Side-chain replacements in an antibody against a bacterial four helix bundle protein

The antibody covers a mostly helical surface of its target, a bacterial four helix bundle protein, where the C-terminal helix meets the N-terminal segment and a neighboring loop. All structures and binding outcomes here come from computation, not experiment.

Target sequence: MAKINSFEEINAWKESRDFNKAIYELTNRGDFEKDFDLKRQIRRASVSISSNIAEGFERNTNREFIHFLYVSKASAGEVRSQLYLALDLGYLEKEEFIILKEKIENISKMLSGFIKYLDN

Starting antibody Fv: VH: EVQLVQSGAEVKKPGSSVKVSCKASGGTFRKLVISWVRQAPGQGLEWMGVIIIEYDQPNYAQKFQGRVTITADESTSTAYMELSSLRSEDTAVYYCARLLGRSQGFDSWGQGTLVTVSS VL: NFMLTQPHSVSESPGKTVTISCTRSSGDIGSNSVQWYQQRPGSAPTTVIYENTKRPSGVPDRFSGSIDSSSNSASLTISGLKTEDEADYYCQSADVRIMVSVFGGGTKLTVL

Modelled complex:
């Protein structure tokens, strides 16, 4: 079937999709896999990034789209905070933490740029 | 009032690359949103891509994805468009233009840069 | 993405009125603002209409823009045509949700 849904073209959505996979892989390893509470919370926040981009795209107005982009940005901040906790608890190594933190910061910058494009 | 001044005309061979500059004045550079638009001889305006300078976030027309790179240098208040793997059909005048988010229109244009691709 | 279709050329006599159409291929013309640009040979485009109907400072009020939902089109109307109005005219809109700008094919206006 030919693809007619264009939120897949959004760079922030593409990056958040890849990030979701990284979070699921991380949370299935070692002691992180056994911390059901943090695992559930960080997965939910990570999935919310891509989900809110898609939902905002499907809304009818730029104002609604901007709203959902801000929700995605807030979820990216939540994930970044939870990565610090995961590091402190020893669930990931510092080198991996730096990579994931840079990825989520880049996603946050993409969302900010998109909001700027819509509302400059 | 934003003013955009572009680099001079260029003659290029097929397979090479070109990098056109667009120096901005009259505003806060990092807050600008700059698009690149080209026009082949006798043809219409063709949008190539945009950059949100504050966040270093480009977006490209699908036709040019993989061949175009749009960048900005805050220290010189200059945006750039680089087009690689040039072909004869890339012969055109290349414009930079400032995009306004409210209208999504272009309220200021550079003077244009002629790029000629010939063997 | 959508396309914007304009007539290739239009012509009319000085003092008369001309309308240049801009038809959107998919999605609602009203979803995004429509701009109109005038371009003379050898020059960069200049805005004559923005946000569907608004004129920049210095553009005469004989230039007007409109939207027609039933035909899914925008129109540029130039009344009291003058010879200096002879130029190419482009409509432009955007698909803001994927950060794409779209130009019409352009219309050559000849003032006879």
């Amino acid at each position: 079937m030919a693809k007619i849904n264009s939120f897949e073209e959004i760079n922030a959505w593409k990056e958040s999709r890849d990030f979701n996979k990284a979070i699921y892989e991380l949370t299935n390893r070692g002691d992180f896999e056994k911390d059901f509470d943090l695992k559930r919370q960080i997965r939910r926040a990570s999935v919310s990034i891509s989900s809110n981009i898609a939902e905002g795209f499907e809304r009818n107005t730029n104002r609604e789209f901007i709203h959902f982009l801000y929700v995605s940005k807030a979820s990216a901040g939540e994930v970044r905070s939870q990565l610090y906790l995961a590091l402190d608890l020893g669930y990931l190594e510092k080198e991996e933490f730096i990579i994931l933190k840079e990825k989520i910061e880049n996603i946050s910058k993409m969302l900010s740029g998109f909001i700027k494009y819509l509302d400059n | 009032e934003v003013q955009l001044v572009q680099s001079g005309a260029e003659v290029k061979k097929p397979g090479s690359s070109v990098k056109v500059s667009c120096k901005a004045s009259g505003g806060t550079f990092r807050k600008l949103v700059i698009s690149w638009v080209r026009q082949a001889p006798g043809q219409g305006l063709e949008w190539m891509g945009v950059i949100i300078i504050e966040y270093d976030q480009p977006n490209y027309a699908q036709k040019f994805q993989g061949r175009v790179t749009i960048t900005a240098d805050e220290s010189t208040s200059t945006a750039y468009m680089e087009l690689s793997s040039l072909r004869s059909e890339d012969t055109a005048v290349y414009y930079c233009a400032r995009l306004l988010g409210r209208s999504q229109g272009f309220d200021s244009w550079g003077q244009g840069t002629l790029v000629t691709v010939s063997s | 993405n959508f396309m914007l279709t304009q007539p290739h050329s239009v012509s009319e006599s000085p003092g008369k009125t001309v309308t240049i159409s801009c038809t959107r291929s998919s999605g609602d013309i009203g979803s995004n603002s429509v701009q109109w640009y005038q371009q003379r040979p050898g020059s960069a485009p200049t805005t004559v209409i923005y946000e569907n109907t608004k004129r920049p400072s210095g553009v005469p009020d004989r230039f007007s823009g409109s939207i027609d939902s039933s035909s899914n089109s925008a129109s540029l109307t130039i009344s009291g045509l003058k010879t200096e109005d002879e130029a190419d005219y482009y409509c432009q809109s955007a698909d803001v949700r994927i950060m794409v700008s779209v130009f019409g094919g352009g219309t050559k206006l000849t003032v006879l």

H: and L: mark the antibody's heavy and light chains, each numbered sequentially; unprefixed residues belong to the target. Each variant is compared with the parent sequence, the best design up to that point.

What does changing L:arginine 97 to glutamine do? It brings a predicted loss. Glutamine still lies against Phe57 and Phe65 but gives up arginine's hydrogen bonds to the backbone of Phe57 and Arg59, probably because it is shorter and uncharged.

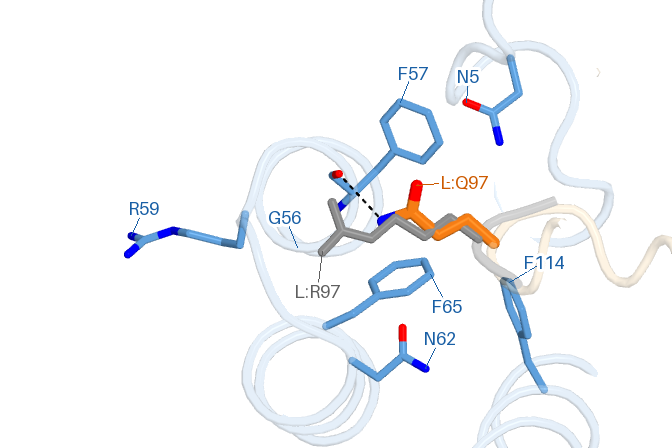
L:arginine 97 to glutamine beside Phe57, Arg59 and Phe65, with the old side chain gray, the new one orange and target residues blue. Dashes in these pictures mark polar contacts in a single prediction; some don't hold up in repeat predictions, and the text doesn't count them.

How does H:glutamine 104 to leucine fare with L:isoleucine 98 to leucine? The predicted loss is large, and the antibody cannot be placed reliably. In CDR-H3, H:Gln104 hydrogen-bonds to Tyr117, which a leucine side chain cannot do, while L:Ile98 only grazes the target. The missing bonds may matter, but the pair isolates neither replacement.

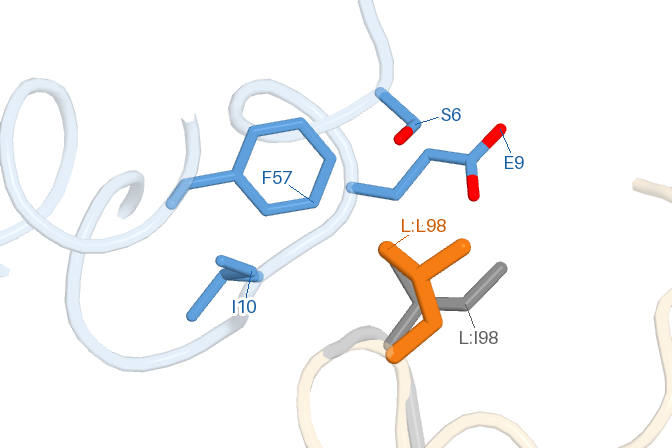
L:isoleucine 98 to leucine, overlaid on the parent pose near Ser6, Glu9 and Phe57.

What about H:valine 33 to glutamate with L:methionine 99 to tryptophan? A large predicted loss follows, with no dependable binding pose. In the parent sequence, L:Met99 rests against Phe114 and Tyr117, and H:Val33 brushes Tyr117 and Asn120. Tryptophan may crowd those rings, or glutamate may bury a charge beside them.

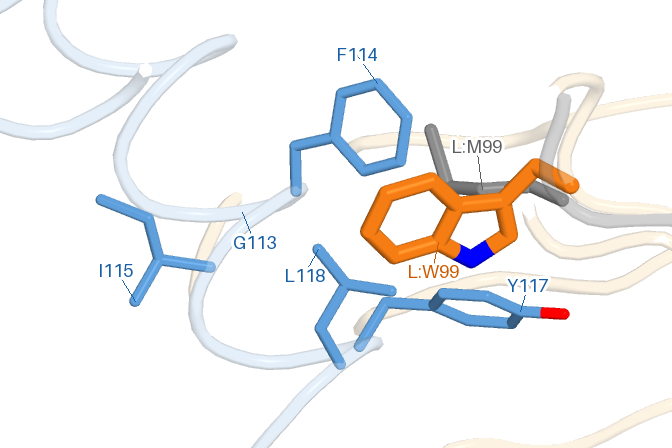
L:methionine 99 to tryptophan, overlaid on the parent pose near Phe114, Tyr117 and Leu118.

What happens when L:isoleucine 98 to leucine accompanies L:methionine 99 to proline? The result is a large predicted loss, and the complex is uncertain. Proline lacks methionine's reach toward Phe114 and Tyr117 and could distort CDR-L3, though its own share is unknown.

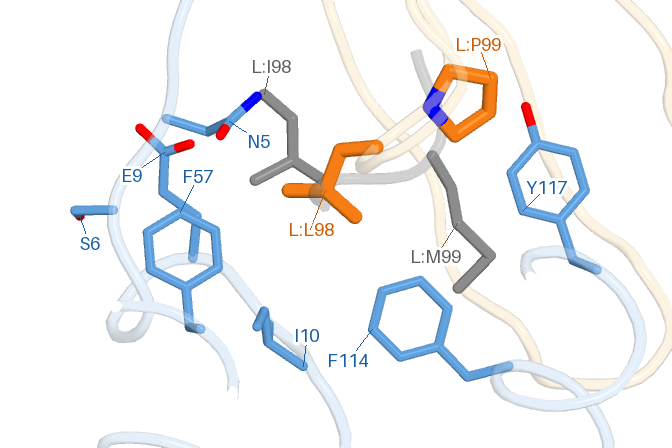
L:isoleucine 98 to leucine and L:methionine 99 to proline near Glu9, Phe114 and Tyr117.

How does L:valine 100 to isoleucine compare? The prediction is essentially unchanged, so the parent sequence stays. Both side chains merely skim Tyr117, apparently leaving the extra carbon little to do.

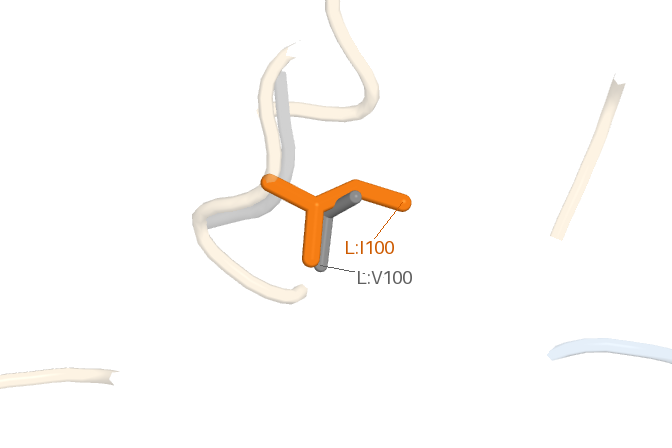
L:valine 100 to isoleucine, with no target residue close enough to draw.

What comes of H:valine 33 to tyrosine plus L:arginine 97 to glycine? Together they give a large predicted loss and no trustworthy pose. Glycine removes the side chain that engages Phe57, Arg59 and Phe65, while tyrosine adds bulk near Tyr117. Either could be responsible.

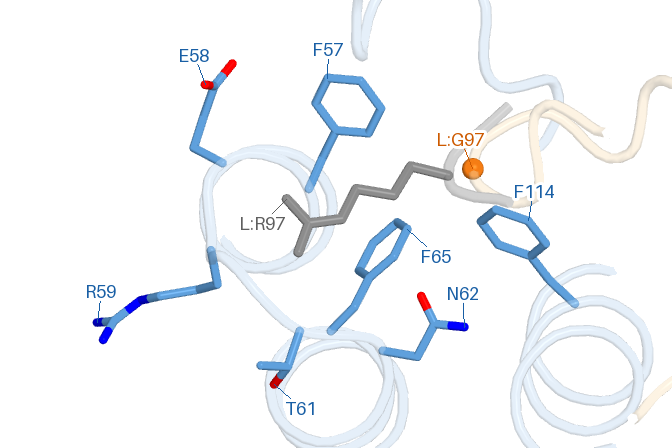
L:arginine 97 to glycine near Phe57, Arg59 and Phe65.

Where does L:arginine 97 to lysine land? It is predicted to be about level and is not carried forward. Lysine keeps the backbone hydrogen bonds to Phe57 and Arg59 and the packing against Phe57 and Phe65. Set beside glutamine, this suggests that the site suits a long side chain with a positive tip.

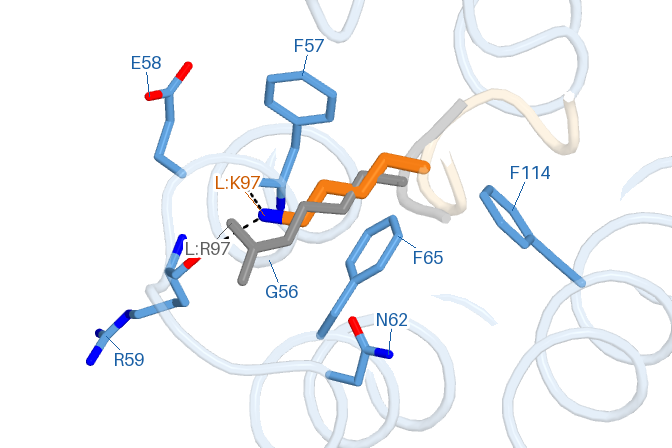
L:arginine 97 to lysine near Phe57, Arg59 and Phe65.

What follows from H:glutamine 104 to isoleucine with L:methionine 99 to tyrosine? A large loss is predicted, with the binding geometry unresolved. Isoleucine cannot supply glutamine's hydrogen bonds to Tyr117, and a rigid tyrosine may fit poorly where flexible methionine meets Phe114 and Tyr117.

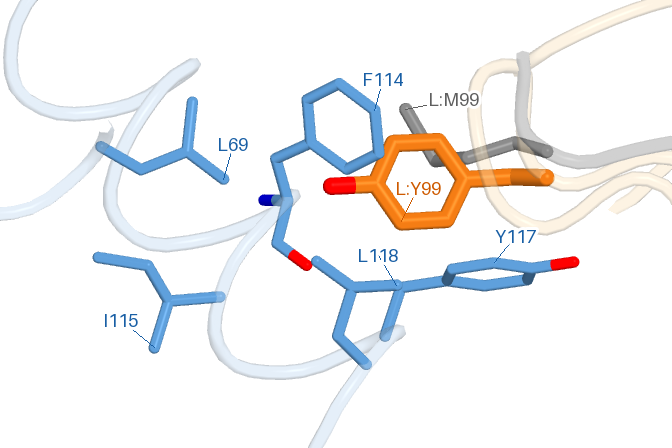
L:methionine 99 to tyrosine, overlaid on the parent pose near Phe114 and Tyr117.

How does CDR-H2 respond to H:glutamine 57 to glutamate and H:asparagine 59 to aspartate? The variant shows a predicted loss. H:Glu57 trades packing against Met110 for a hydrogen bond to its backbone, and H:Asp59 loses asparagine's faint contact with Asn11. The new bond may not repay the cost of bringing negative charges toward the interface.

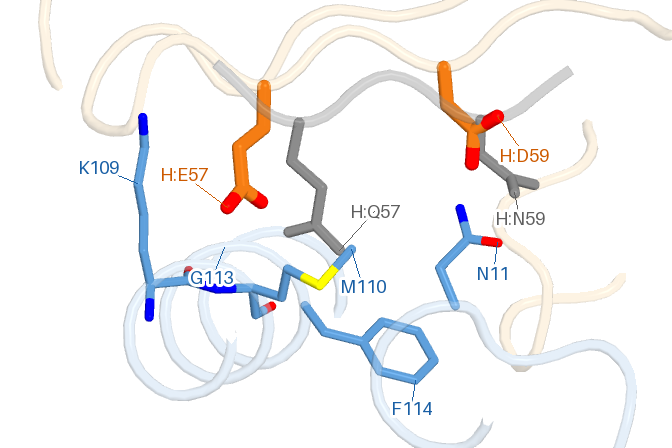
H:glutamine 57 to glutamate and H:asparagine 59 to aspartate near Asn11, Lys109 and Met110.

What is the effect of H:isoleucine 52 to tyrosine? This replacement alone causes a large predicted loss, leaving no reliable pose. H:Ile52 sits against Gly113, Lys116 and Tyr117. Glycine lets a partner approach the helix closely, and the space is probably too shallow for an aromatic ring.

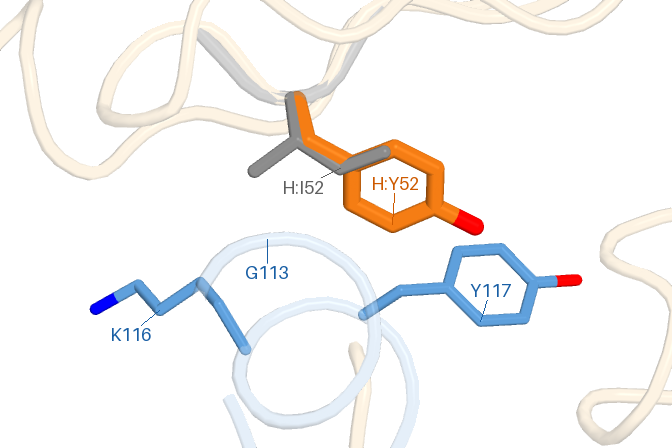
H:isoleucine 52 to tyrosine, overlaid on the parent pose near Gly113, Lys116 and Tyr117.

What does L:isoleucine 98 to leucine do alone? It yields a predicted gain, and this variant becomes the parent sequence. Isoleucine only grazes Ser6, Glu9, Phe57 and Phe114, whereas leucine, branching farther from the backbone, settles against Asn5 and Glu9. Elsewhere, H:Gln57 reaches Lys109, and hydrogen bonds form from H:Asn59 to Asn11 and from L:Arg97 to Asn62. The earlier losses involving this leucine therefore probably stem from its partners, H:Leu104 and L:Pro99.

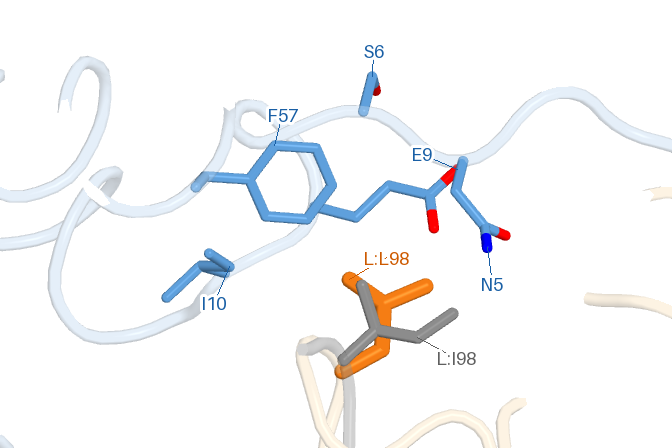
L:isoleucine 98 to leucine near Asn5, Glu9 and Phe57.

How does H:valine 33 to tyrosine fare with L:methionine 99 to valine? The pair produces a large predicted loss and cannot be positioned with confidence. Valine may fall short of Phe114 and Tyr117, and tyrosine may crowd CDR-H1 against the helix end. The effects cannot be separated.

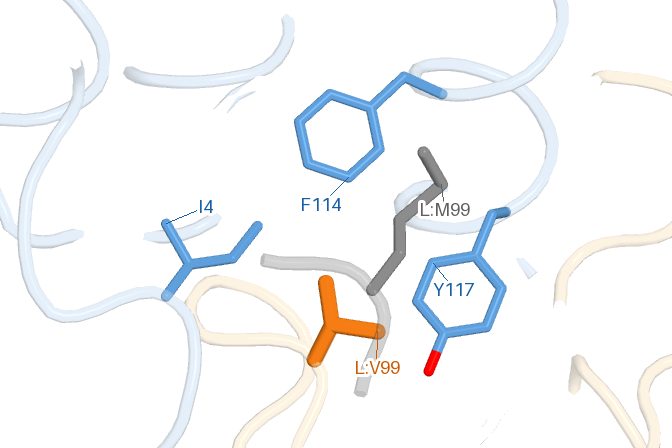
L:methionine 99 to valine near Ile4, Phe114 and Tyr117.

What about H:tyrosine 55 to lysine with H:asparagine 59 to leucine? The prediction is a large loss, with no settled pose. Lysine replaces a ring lying across Ser112, Gly113 and Lys116 with a charge that Lys116 may repel. Leucine, meanwhile, cannot keep the hydrogen bond to Asn11.

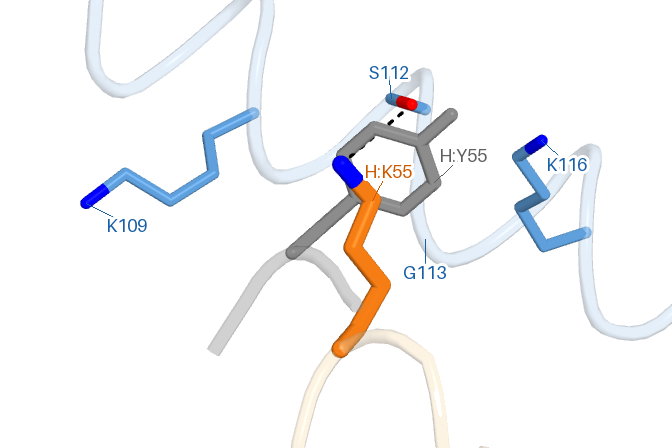
H:tyrosine 55 to lysine near Ser112, Gly113 and Lys116.

Where does H:glutamine 57 to methionine lead? Neither gain nor loss is predicted, and glutamine stays. Methionine keeps Met110 and exchanges Lys109 for Gly113, while H:Tyr55 picks up Lys109. However, H:Asn59 loses its bond to Asn11, and L:Arg97 loses those to Asn62 and the Thr61 backbone. These changes may cancel.

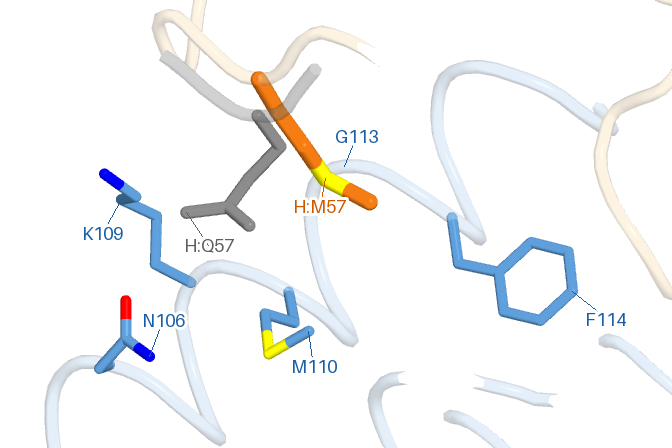
H:glutamine 57 to methionine near Lys109, Met110 and Gly113.

What results from H:isoleucine 52 to valine with H:glutamine 57 to threonine? A gain is predicted, and both enter the parent sequence. The smaller valine retains contact with Gly113, Lys116 and Tyr117. Threonine swaps packing against Lys109 and Met110 for a hydrogen bond to the Lys109 backbone and contact with Gly113. Compact side chains may seat CDR-H2 better on the helix, though neither earns individual credit.

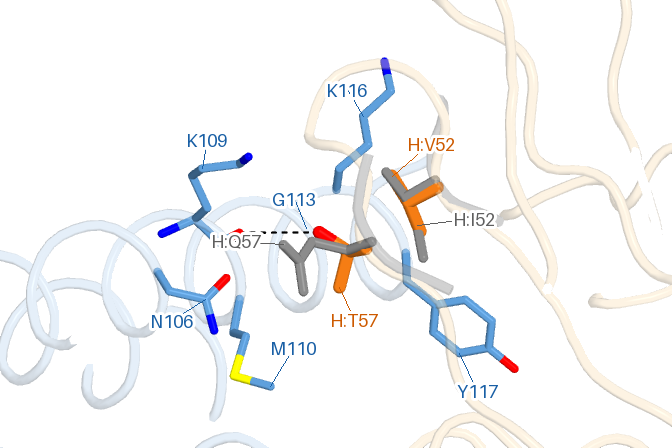
H:isoleucine 52 to valine and H:glutamine 57 to threonine near Lys109, Gly113 and Tyr117.

How does H:valine 33 to isoleucine combine with L:aspartate 95 to glutamate? The outcome is a predicted gain, and both are kept. H:Ile33 presses against Tyr117, which valine only brushes. L:Glu95 touches and hydrogen-bonds to Asn5, whereas aspartate has no lasting contact. H:Val50 also meets Tyr117, although L:Arg97 loses a bond to the Asn60 backbone. Each replacement adds one carbon and plausibly closes a gap, but their separate contributions are unknown.

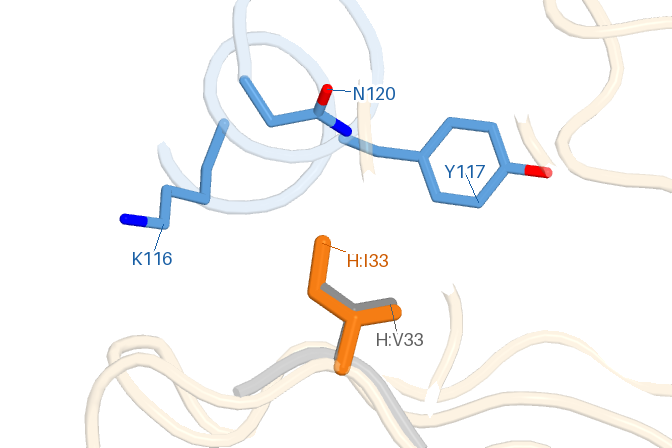
H:valine 33 to isoleucine near Lys116, Tyr117 and Asn120.

The best design carries H:Ile33, H:Val52, H:Thr57, L:Glu95 and L:Leu98, with a confidently modelled interface and a large predicted gain over the start. Its sequence is: VH: EVQLVQSGAEVKKPGSSVKVSCKASGGTFRKLIISWVRQAPGQGLEWMGVIVIEYDTPNYAQKFQGRVTITADESTSTAYMELSSLRSEDTAVYYCARLLGRSQGFDSWGQGTLVTVSS VL: NFMLTQPHSVSESPGKTVTISCTRSSGDIGSNSVQWYQQRPGSAPTTVIYENTKRPSGVPDRFSGSIDSSSNSASLTISGLKTEDEADYYCQSAEVRLMVSVFGGGTKLTVL

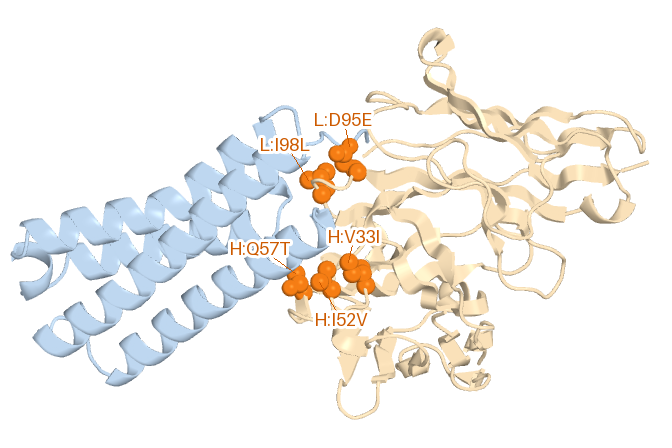
The whole final complex, with the target pale blue, the antibody pale orange and side chains that differ from the start as orange spheres.

The predictions favor a binder that surrounds Tyr117 and its neighbors with aliphatic side chains: H:Ile33, H:Val50, H:Val52, H:Leu99, L:Val96 and L:Met99. Over Gly113 they favor compact H:Val52 and H:Thr57 beside the flat ring of H:Tyr55. Lys116 takes a salt bridge from H:Glu54, although H:Lys31 leaves a like charge nearby whose effect is untested.

Around this core, they favor a long positive side chain at L:97 for the Phe57 and Arg59 backbone, L:Glu95 and L:Leu98 reaching Asn5, and hydrogen bonds from H:Asn59 to Asn11 and from the H:Gly101 backbone to Asn120. They disfavor tyrosine at H:52 and glutamine at L:97. Paired replacements also argue, less certainly, against changing L:Met99, making H:104 hydrophobic, placing tyrosine or glutamate at H:33 or lysine at H:55, and making H:57 and H:59 both acidic.